Sequential changes to an 80-residue minibinder against a juvenile hormone acid O-methyltransferase-like protein from Acanthaster planci

The surface covered by the binder is largely apolar: edges of β-strands rich in leucine, isoleucine, valine and phenylalanine, with a tryptophan-lined hollow beside them and lysines around the rim. It belongs to the juvenile hormone acid O-methyltransferase-like protein of the starfish Acanthaster planci. The starting minibinder laid two strands and a helix against this surface, with a further helix at one side. Structures and outcomes alike were computed, the effect on binding being judged from modelled complexes; nothing was measured, and whether any design binds is unknown. Each round altered the best design so far, and its changes were kept only if the prediction improved.

Target sequence: MIAVARQSKAASNITYLIGDARDVGDNPDWKGKFDKVVSFFVLHWIPFADQPRTLKGIVRCLKPGGEGLVIVDKDNEGLELPTAANLYVKNHEKWGEFVKGYESPVYMWNQSIPDTVQLLKTFGCSSATCEIKTKELRMSEVQTKLFLRTSLGEMPLIPAVEHEAFLDDLWQWAVSHYQTKAPERGYICLLIESVVIHFRK
Starting design: MRFSEDDLLADFFDDFMEQDDFDDPFDFSFVIVRIKYEDPDSDDDDDEDYIEREFMFIAPSRFDKEFVREEFSKFLRRRR

Predicted complex (target, then binder):
Amino acid sequence: MIAVARQSKAASNITYLIGDARDVGDNPDWKGKFDKVVSFFVLHWIPFADQPRTLKGIVRCLKPGGEGLVIVDKDNEGLELPTAANLYVKNHEKWGEFVKGYESPVYMWNQSIPDTVQLLKTFGCSSATCEIKTKELRMSEVQTKLFLRTSLGEMPLIPAVEHEAFLDDLWQWAVSHYQTKAPERGYICLLIESVVIHFRK
Amino acid sequence: MRFSEDDLLADFFDDFMEQDDFDDPFDFSFVIVRIKYEDPDSDDDDDEDYIEREFMFIAPSRFDKEFVREEFSKFLRRRR
Repeated sequence: MIAVARQSKAASNITYLIGDARDVGDNPDWKGKFDKVVSFFVLHWIPFADQPRTLKGIVRCLKPGGEGLVIVDKDNEGLELPTAANLYVKNHEKWGEFVKGYESPVYMWNQSIPDTVQLLKTFGCSSATCEIKTKELRMSEVQTKLFLRTSLGEMPLIPAVEHEAFLDDLWQWAVSHYQTKAPERGYICLLIESVVIHFRK
Repeated sequence: MRFSEDDLLADFFDDFMEQDDFDDPFDFSFVIVRIKYEDPDSDDDDDEDYIEREFMFIAPSRFDKEFVREEFSKFLRRRR
């Protein structure tokens, strides 16, 4: 890791560190140390088996009476654009041959609101709330292709000469899959869901 | 003062959110913020009467900054 650029912004009261979030609770210097711990858009990069341990570690870092905020992307029944696109490509007669063996590194939060709250209480929180926040995102053809080109992990596996045909096919699939109200608008409409978890130790 | 502490942390968070993406080969960063300020209840002008608070942020290199800013604001104003 090259940390030089980060430290050029650091004040004497700010420390930047790099590490595995799954081990956050194992650092003896951090146990019970923090008044607040805030984690955003981290947990969905952590395999399902390690998500509870990571969340427990975040709680362990809090002082008694300390407060936590966790924001994580939620599984919306596979309707997320990257998830649905992964499945479409995998099952495609032509594209599927290029992406055999690809596995998404994304593990959308899949615990219910009551289970999430209970999990935090089991980890020793005196209170916890869990809310689902839904945002509607409208994407044009240009925006959709740019998002897929930059965010879809299968892209490097598709031969470069095929990329434009691949993205054209994905756009046509997305229009059908997400249905737009009017073709002349040229947009797909996505629902993005996040889980917002507040807790107190 | 508890409200003053939240104002300082909110100011830090706004500055943090104004930064461009971190130059970080990992998806995750730990940012530890230590805030030190004079105890508002202290009658002593000695600099040994400081309150120290520690906060940790765990973040990817890229994220929806507007959404996080909204939820963090609510978190700071949350009643006990």

The first round combined F to L at position 22, F to I at position 30 and F to I at position 75. F22, in a loop, had no steady target contact. F30, on the first strand, lay against the target's L17, G19, A21, V24 and W30, and F75, on the second helix, covered its V38, L69 and H198. The trio was a poorer predicted binder and was dropped. I30 kept its backbone pairing with L17 but lost A21 and V24, while I75 kept only L69. Isoleucine is probably too small to replace either ring, though the two effects cannot be separated.

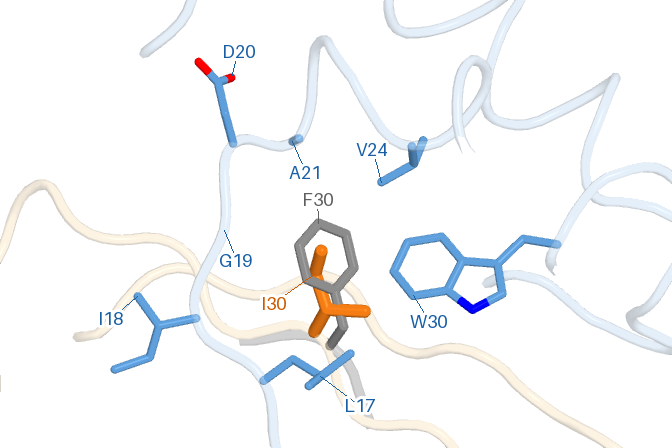
Close-up of F to I at position 30, old side chain gray and new one orange, with target residues L17, I18, G19, D20, A21, V24 and W30 in blue. Throughout, dashed lines are the polar contacts of just the one model drawn; only those that persist from model to model count as bonds in the text.

Round two brought P to S at position 60, V to R at position 68 and R to S at position 78. P60 and V68 both rested on the target's F40 and F41; R78 hydrogen-bonded to its T129 and H198. Predicted affinity was lower, and the best design so far stood. S60 hydrogen-bonded to the backbone of F41 and to W45, and R68 still lay over both phenylalanines, but S78 hardly reached H198. The short serine at 78 may explain part of the result.

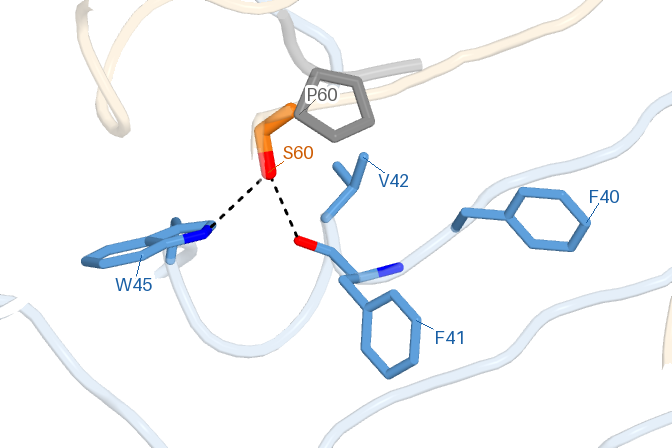
Close-up of P to S at position 60, with target residues F40, F41, V42 and W45.

In round three, F became Y at position 55 and M became G at position 56, neighbors on the second strand. F55 touched the target's D35 and K36, whereas M56 filled the hollow formed by V24, W30, F34 and V37. This pair was predicted to weaken binding and was not kept. Y55 still met K36, and G56 retained its backbone bonds to K36 and V38 but nothing in the hollow. Glycine, having no side chain, probably left it empty.

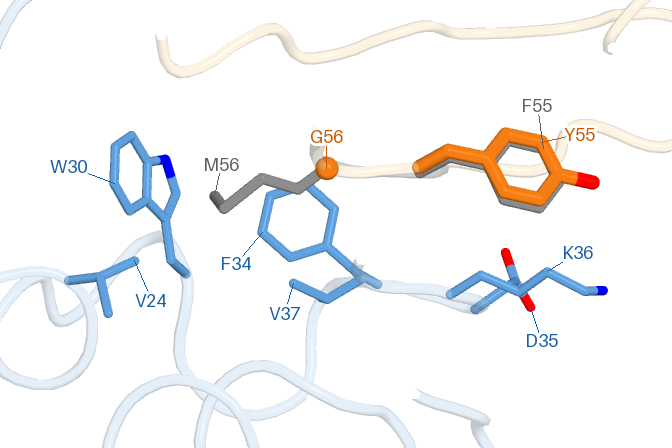
Close-up of M to G at position 56 and F to Y at position 55, with target residues V24, W30, F34, D35, K36 and V37.

Round four paired I to R at position 32 with E to Q at position 54. I32 sat against the target's W30 and F34, and E54 formed a salt bridge with K33. The changes were predicted to be tolerated, with no real gain, so neither was carried forward. R32 touched F34 but not W30, and the neutral Q54 lost the salt bridge. The contacts do not explain why these losses cost so little.

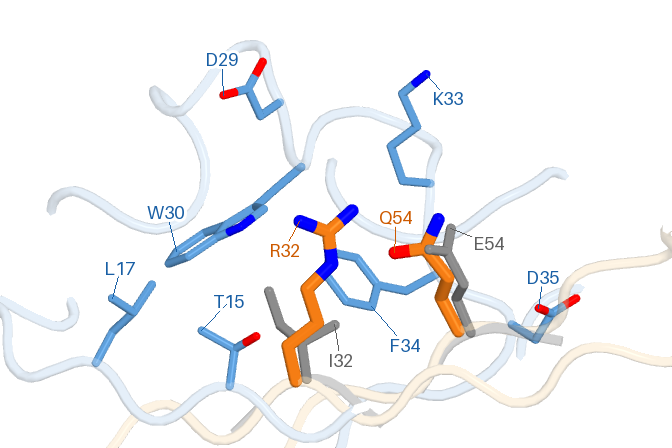
Close-up of I to R at position 32 and E to Q at position 54, with target residues T15, L17, D29, W30, K33, F34 and D35.

Next came F to I at position 12, Q to Y at position 19 and, again, F to Y at position 55. F12 touched the target's I14, Q19 hydrogen-bonded to its Y16, and F55 met D35 and K36. Together they were predicted to be advantageous and became the new best design so far. I12 had no steady contact, but Y19 lay against Y16 and I18, and the binder's D15 now hydrogen-bonded to Y16. The added aromatic surface at 19 is a plausible contributor.

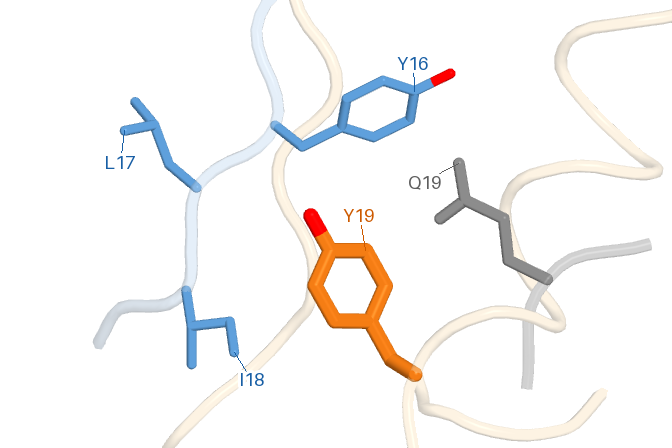
Close-up of Q to Y at position 19, the old binder laid onto the new pose, with target residues Y16, L17 and I18.

Round six changed F to D at position 26, F to S at position 30 and V to Q at position 31. F26 rested on the target's R22 and P47, F30 on L17, A21, V24 and W30, and V31 on Y16. The result was a far poorer predicted binder, and it was discarded. D26 touched nothing steadily, S30 paired with G19 instead of L17, and the modelled binder shifted on the surface. Polar side chains seem poor substitutes for the two phenylalanines here, but no single change can be blamed.

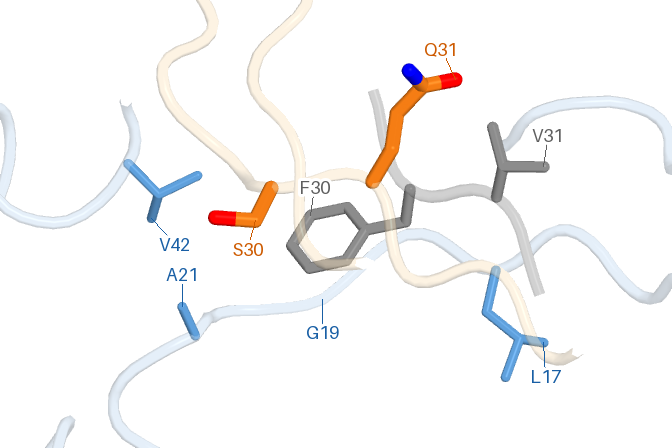
Close-up of F to S at position 30 and V to Q at position 31, the old binder laid onto the new pose, with target residues L17, G19, A21 and V42.

Round seven held I to T at position 32, R to W at position 53 and A to G at position 59. I32 again covered the target's W30 and F34, R53 lay along D35, and A59 had only fleeting contact with F40 and V42. Binding was predicted to weaken, and the changes were not kept. T32 lost W30, W53 added K36, and G59 changed little. Threonine's smaller, more polar side chain may contribute, but R32 had also lost W30 without a penalty, so that contact alone is not the answer.

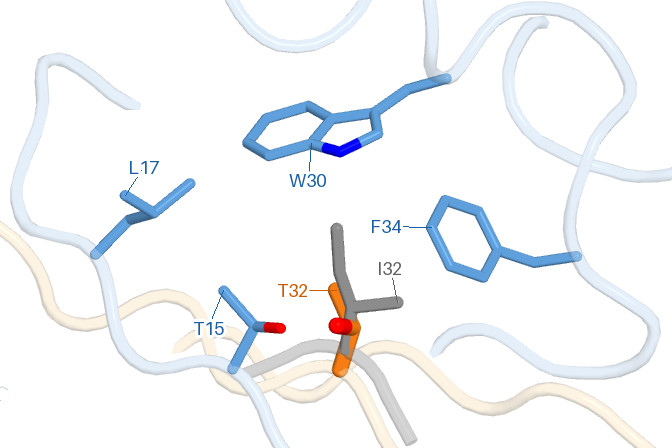
Close-up of I to T at position 32, with target residues T15, L17, W30 and F34.

Round eight made E to D at position 18, E to L at position 52 and Y to F at position 55. E18 had no steady contact, E52 only grazed the target's D35, and Y55 lay on K36. Predicted affinity was essentially unchanged, and the best design so far kept its original three residues. All three contact patterns stayed the same, which suggests that the hydroxyl of Y55 matters little.

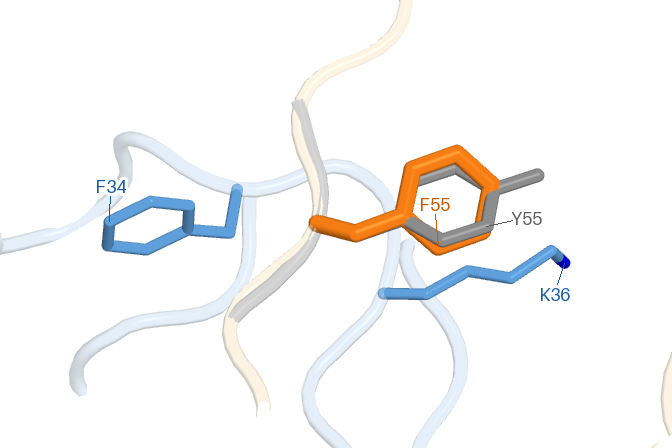
Close-up of Y to F at position 55, with target residues F34 and K36.

Then V became A at position 31, R became Y at position 34 and R became K at position 78. V31 touched the target's Y16, R34 touched N13 and paired with its backbone, and R78 hydrogen-bonded to H198. This was a better predicted binder, and all three changes were carried forward. A31 still met Y16, Y34 kept the backbone pairing, and K78 kept H198. Removing a positive charge from the neighborhood of the target's K33 may have helped.

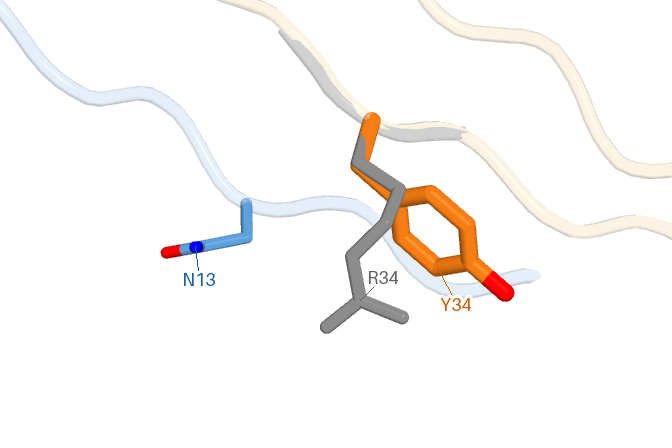
Close-up of R to Y at position 34, with target residue N13.

Round ten put F to E at position 3 beside Y to R at position 34. F3 had no steady contact, and Y34 had its backbone pairing with the target's N13. The pair was predicted to be severely damaging and went no further. R34 kept that pairing but stood close to K33, and the binder's F26 lost R22 and P47. Repulsion between like charges fits the outcome, although E3 changed at the same time.

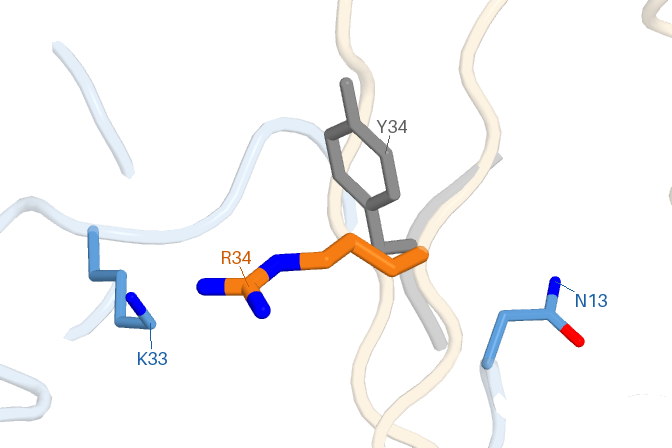
Close-up of Y to R at position 34, with target residues N13 and K33.

Round eleven joined D to E at position 15, I to E at position 32 and R to S at position 79. D15 hydrogen-bonded to the target's Y16, I32 covered W30 and F34, and R79 brushed R200. The combination was a poorer predicted binder and was rejected. Even so, E32 gained a salt bridge with K33 and a hydrogen bond to W30, and S79 hydrogen-bonded to E67. Placing a charged group among apolar neighbors may have outweighed those gains.

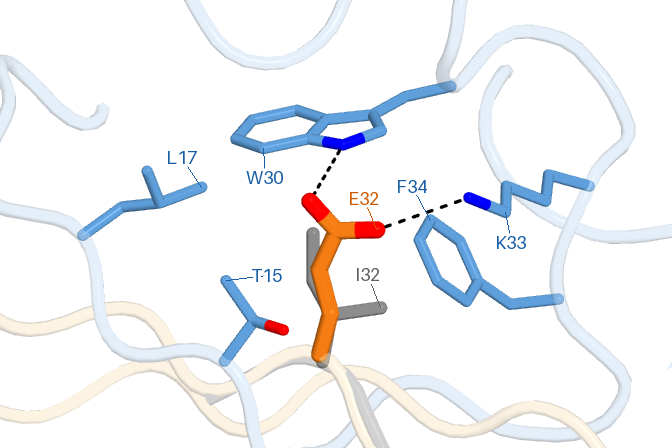
Close-up of I to E at position 32, with target residues T15, L17, W30, K33 and F34.

Round twelve comprised F to N at position 26, D to Q at position 45 and V to L at position 68. F26 rested on the target's R22 and P47, D45 formed a salt bridge with K9, and V68 lay over F40 and F41. Predicted affinity was much lower, so the design reverted. N26 and Q45 had no steady contacts, while L68 kept both phenylalanines. The lost apolar contact at 26 and lost charge pairing at 45 are both plausible causes.

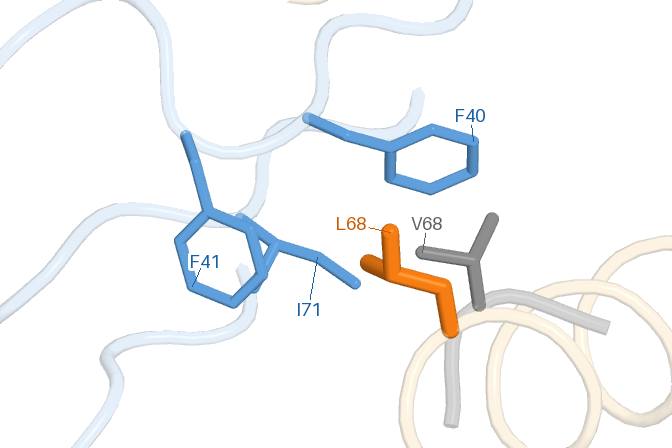
Close-up of V to L at position 68, with target residues F40, F41 and I71.

Round thirteen revisited D to E at position 15, now with P to R at position 60. D15 hydrogen-bonded to the target's Y16, and P60 touched F41. The two were predicted to strengthen binding and were adopted. E15 still lay against Y16 without the hydrogen bond, R60 moved onto W45, and the binder's F16 gained Y16. Arginine's longer reach may have helped, though the pair was not separated.

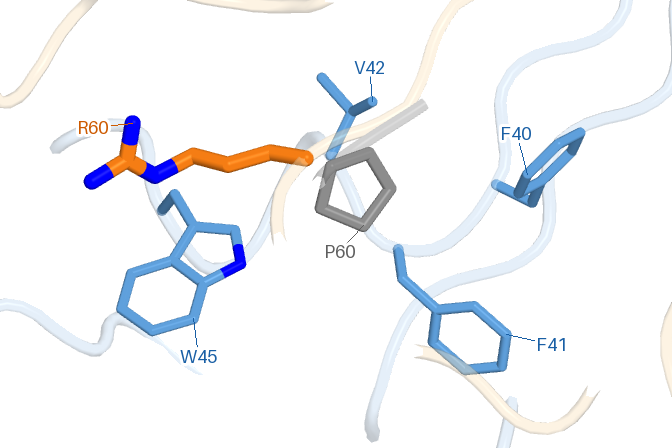
Close-up of P to R at position 60, with target residues F40, F41, V42 and W45.

The following round tested F to M at position 30, F to W at position 67 and F to L at position 75. F30 covered the target's L17, A21 and W30; F67 touched F41, I71, K133 and S194; F75 lay across K36, L69 and H198. The set was a far poorer predicted binder and was abandoned. M30 lost A21 and W30, W67 kept its contacts and added K135, and L75 retained only L69. The missing aromatic rings at 30 and 75 are the likelier causes, but they changed together.

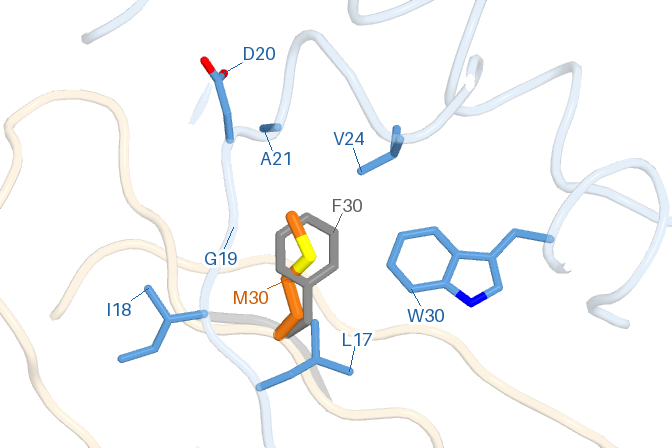
Close-up of F to M at position 30, with target residues L17, I18, G19, D20, A21, V24 and W30.

Round fifteen took F to M at position 16, E to P at position 38 and V to A at position 68. F16 lay against the target's Y16 and F40, E38 had no steady contact, and V68 covered F40 and F41. These changes were predicted to be advantageous and were carried forward. M16 hardly met Y16 and A68 kept only F41, but P38 settled against K9, and the binder's M17 gained F41. The apolar contact from P38 may have contributed; the three effects remain unseparated.

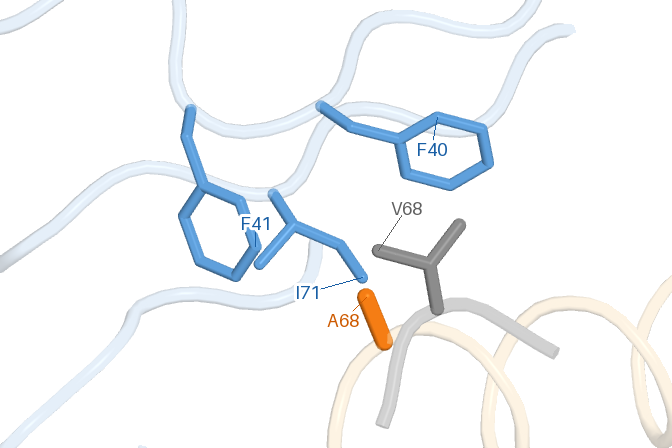
Close-up of V to A at position 68, with target residues F40, F41 and I71.

This last design was the best overall, and by prediction a far better binder than the start.

Final design: MRFSEDDLLADIFDEMMEYDDFDDPFDFSFAIVYIKYPDPDSDDDDDEDYIEREYMFIARSRFDKEFAREEFSKFLRKRR

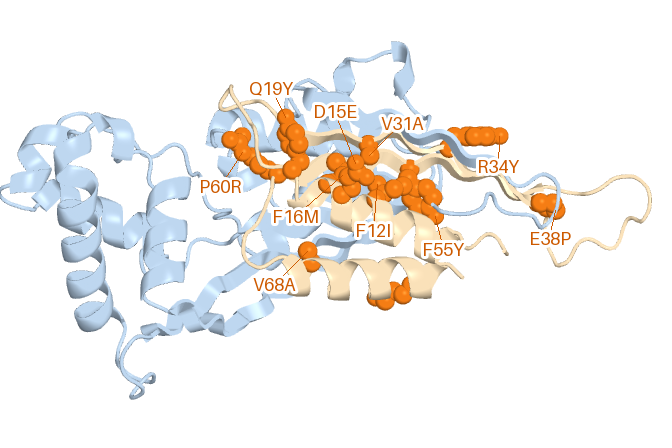
The whole final complex, target pale blue and binder pale orange, with side chains that differ from the start shown as orange spheres.

For this target, the predictions favor two binder strands paired with the target's strand edges and large apolar side chains between them. F30 should stay aromatic: I, S and M all appeared in weaker designs. F75 and F26 look similarly important, since I or L at 75, and D or N at 26, accompanied losses, though always with other changes. M56 suits the hollow around V24, W30 and F34, where glycine leaves a gap. At 32, isoleucine is the safest choice; T and E came with losses, while R was tolerated alongside Q54. Position 55 accepts Y or F. The predictions also favor Y at 19 and 34, R at 60 and a small A at 68, each supported only in combination. E54 can pair with the target's K33, but that bond did not prove essential. The main things to avoid are polar or shortened side chains at 26 and 30, a gap at 56, and a positive charge at 34 near K33.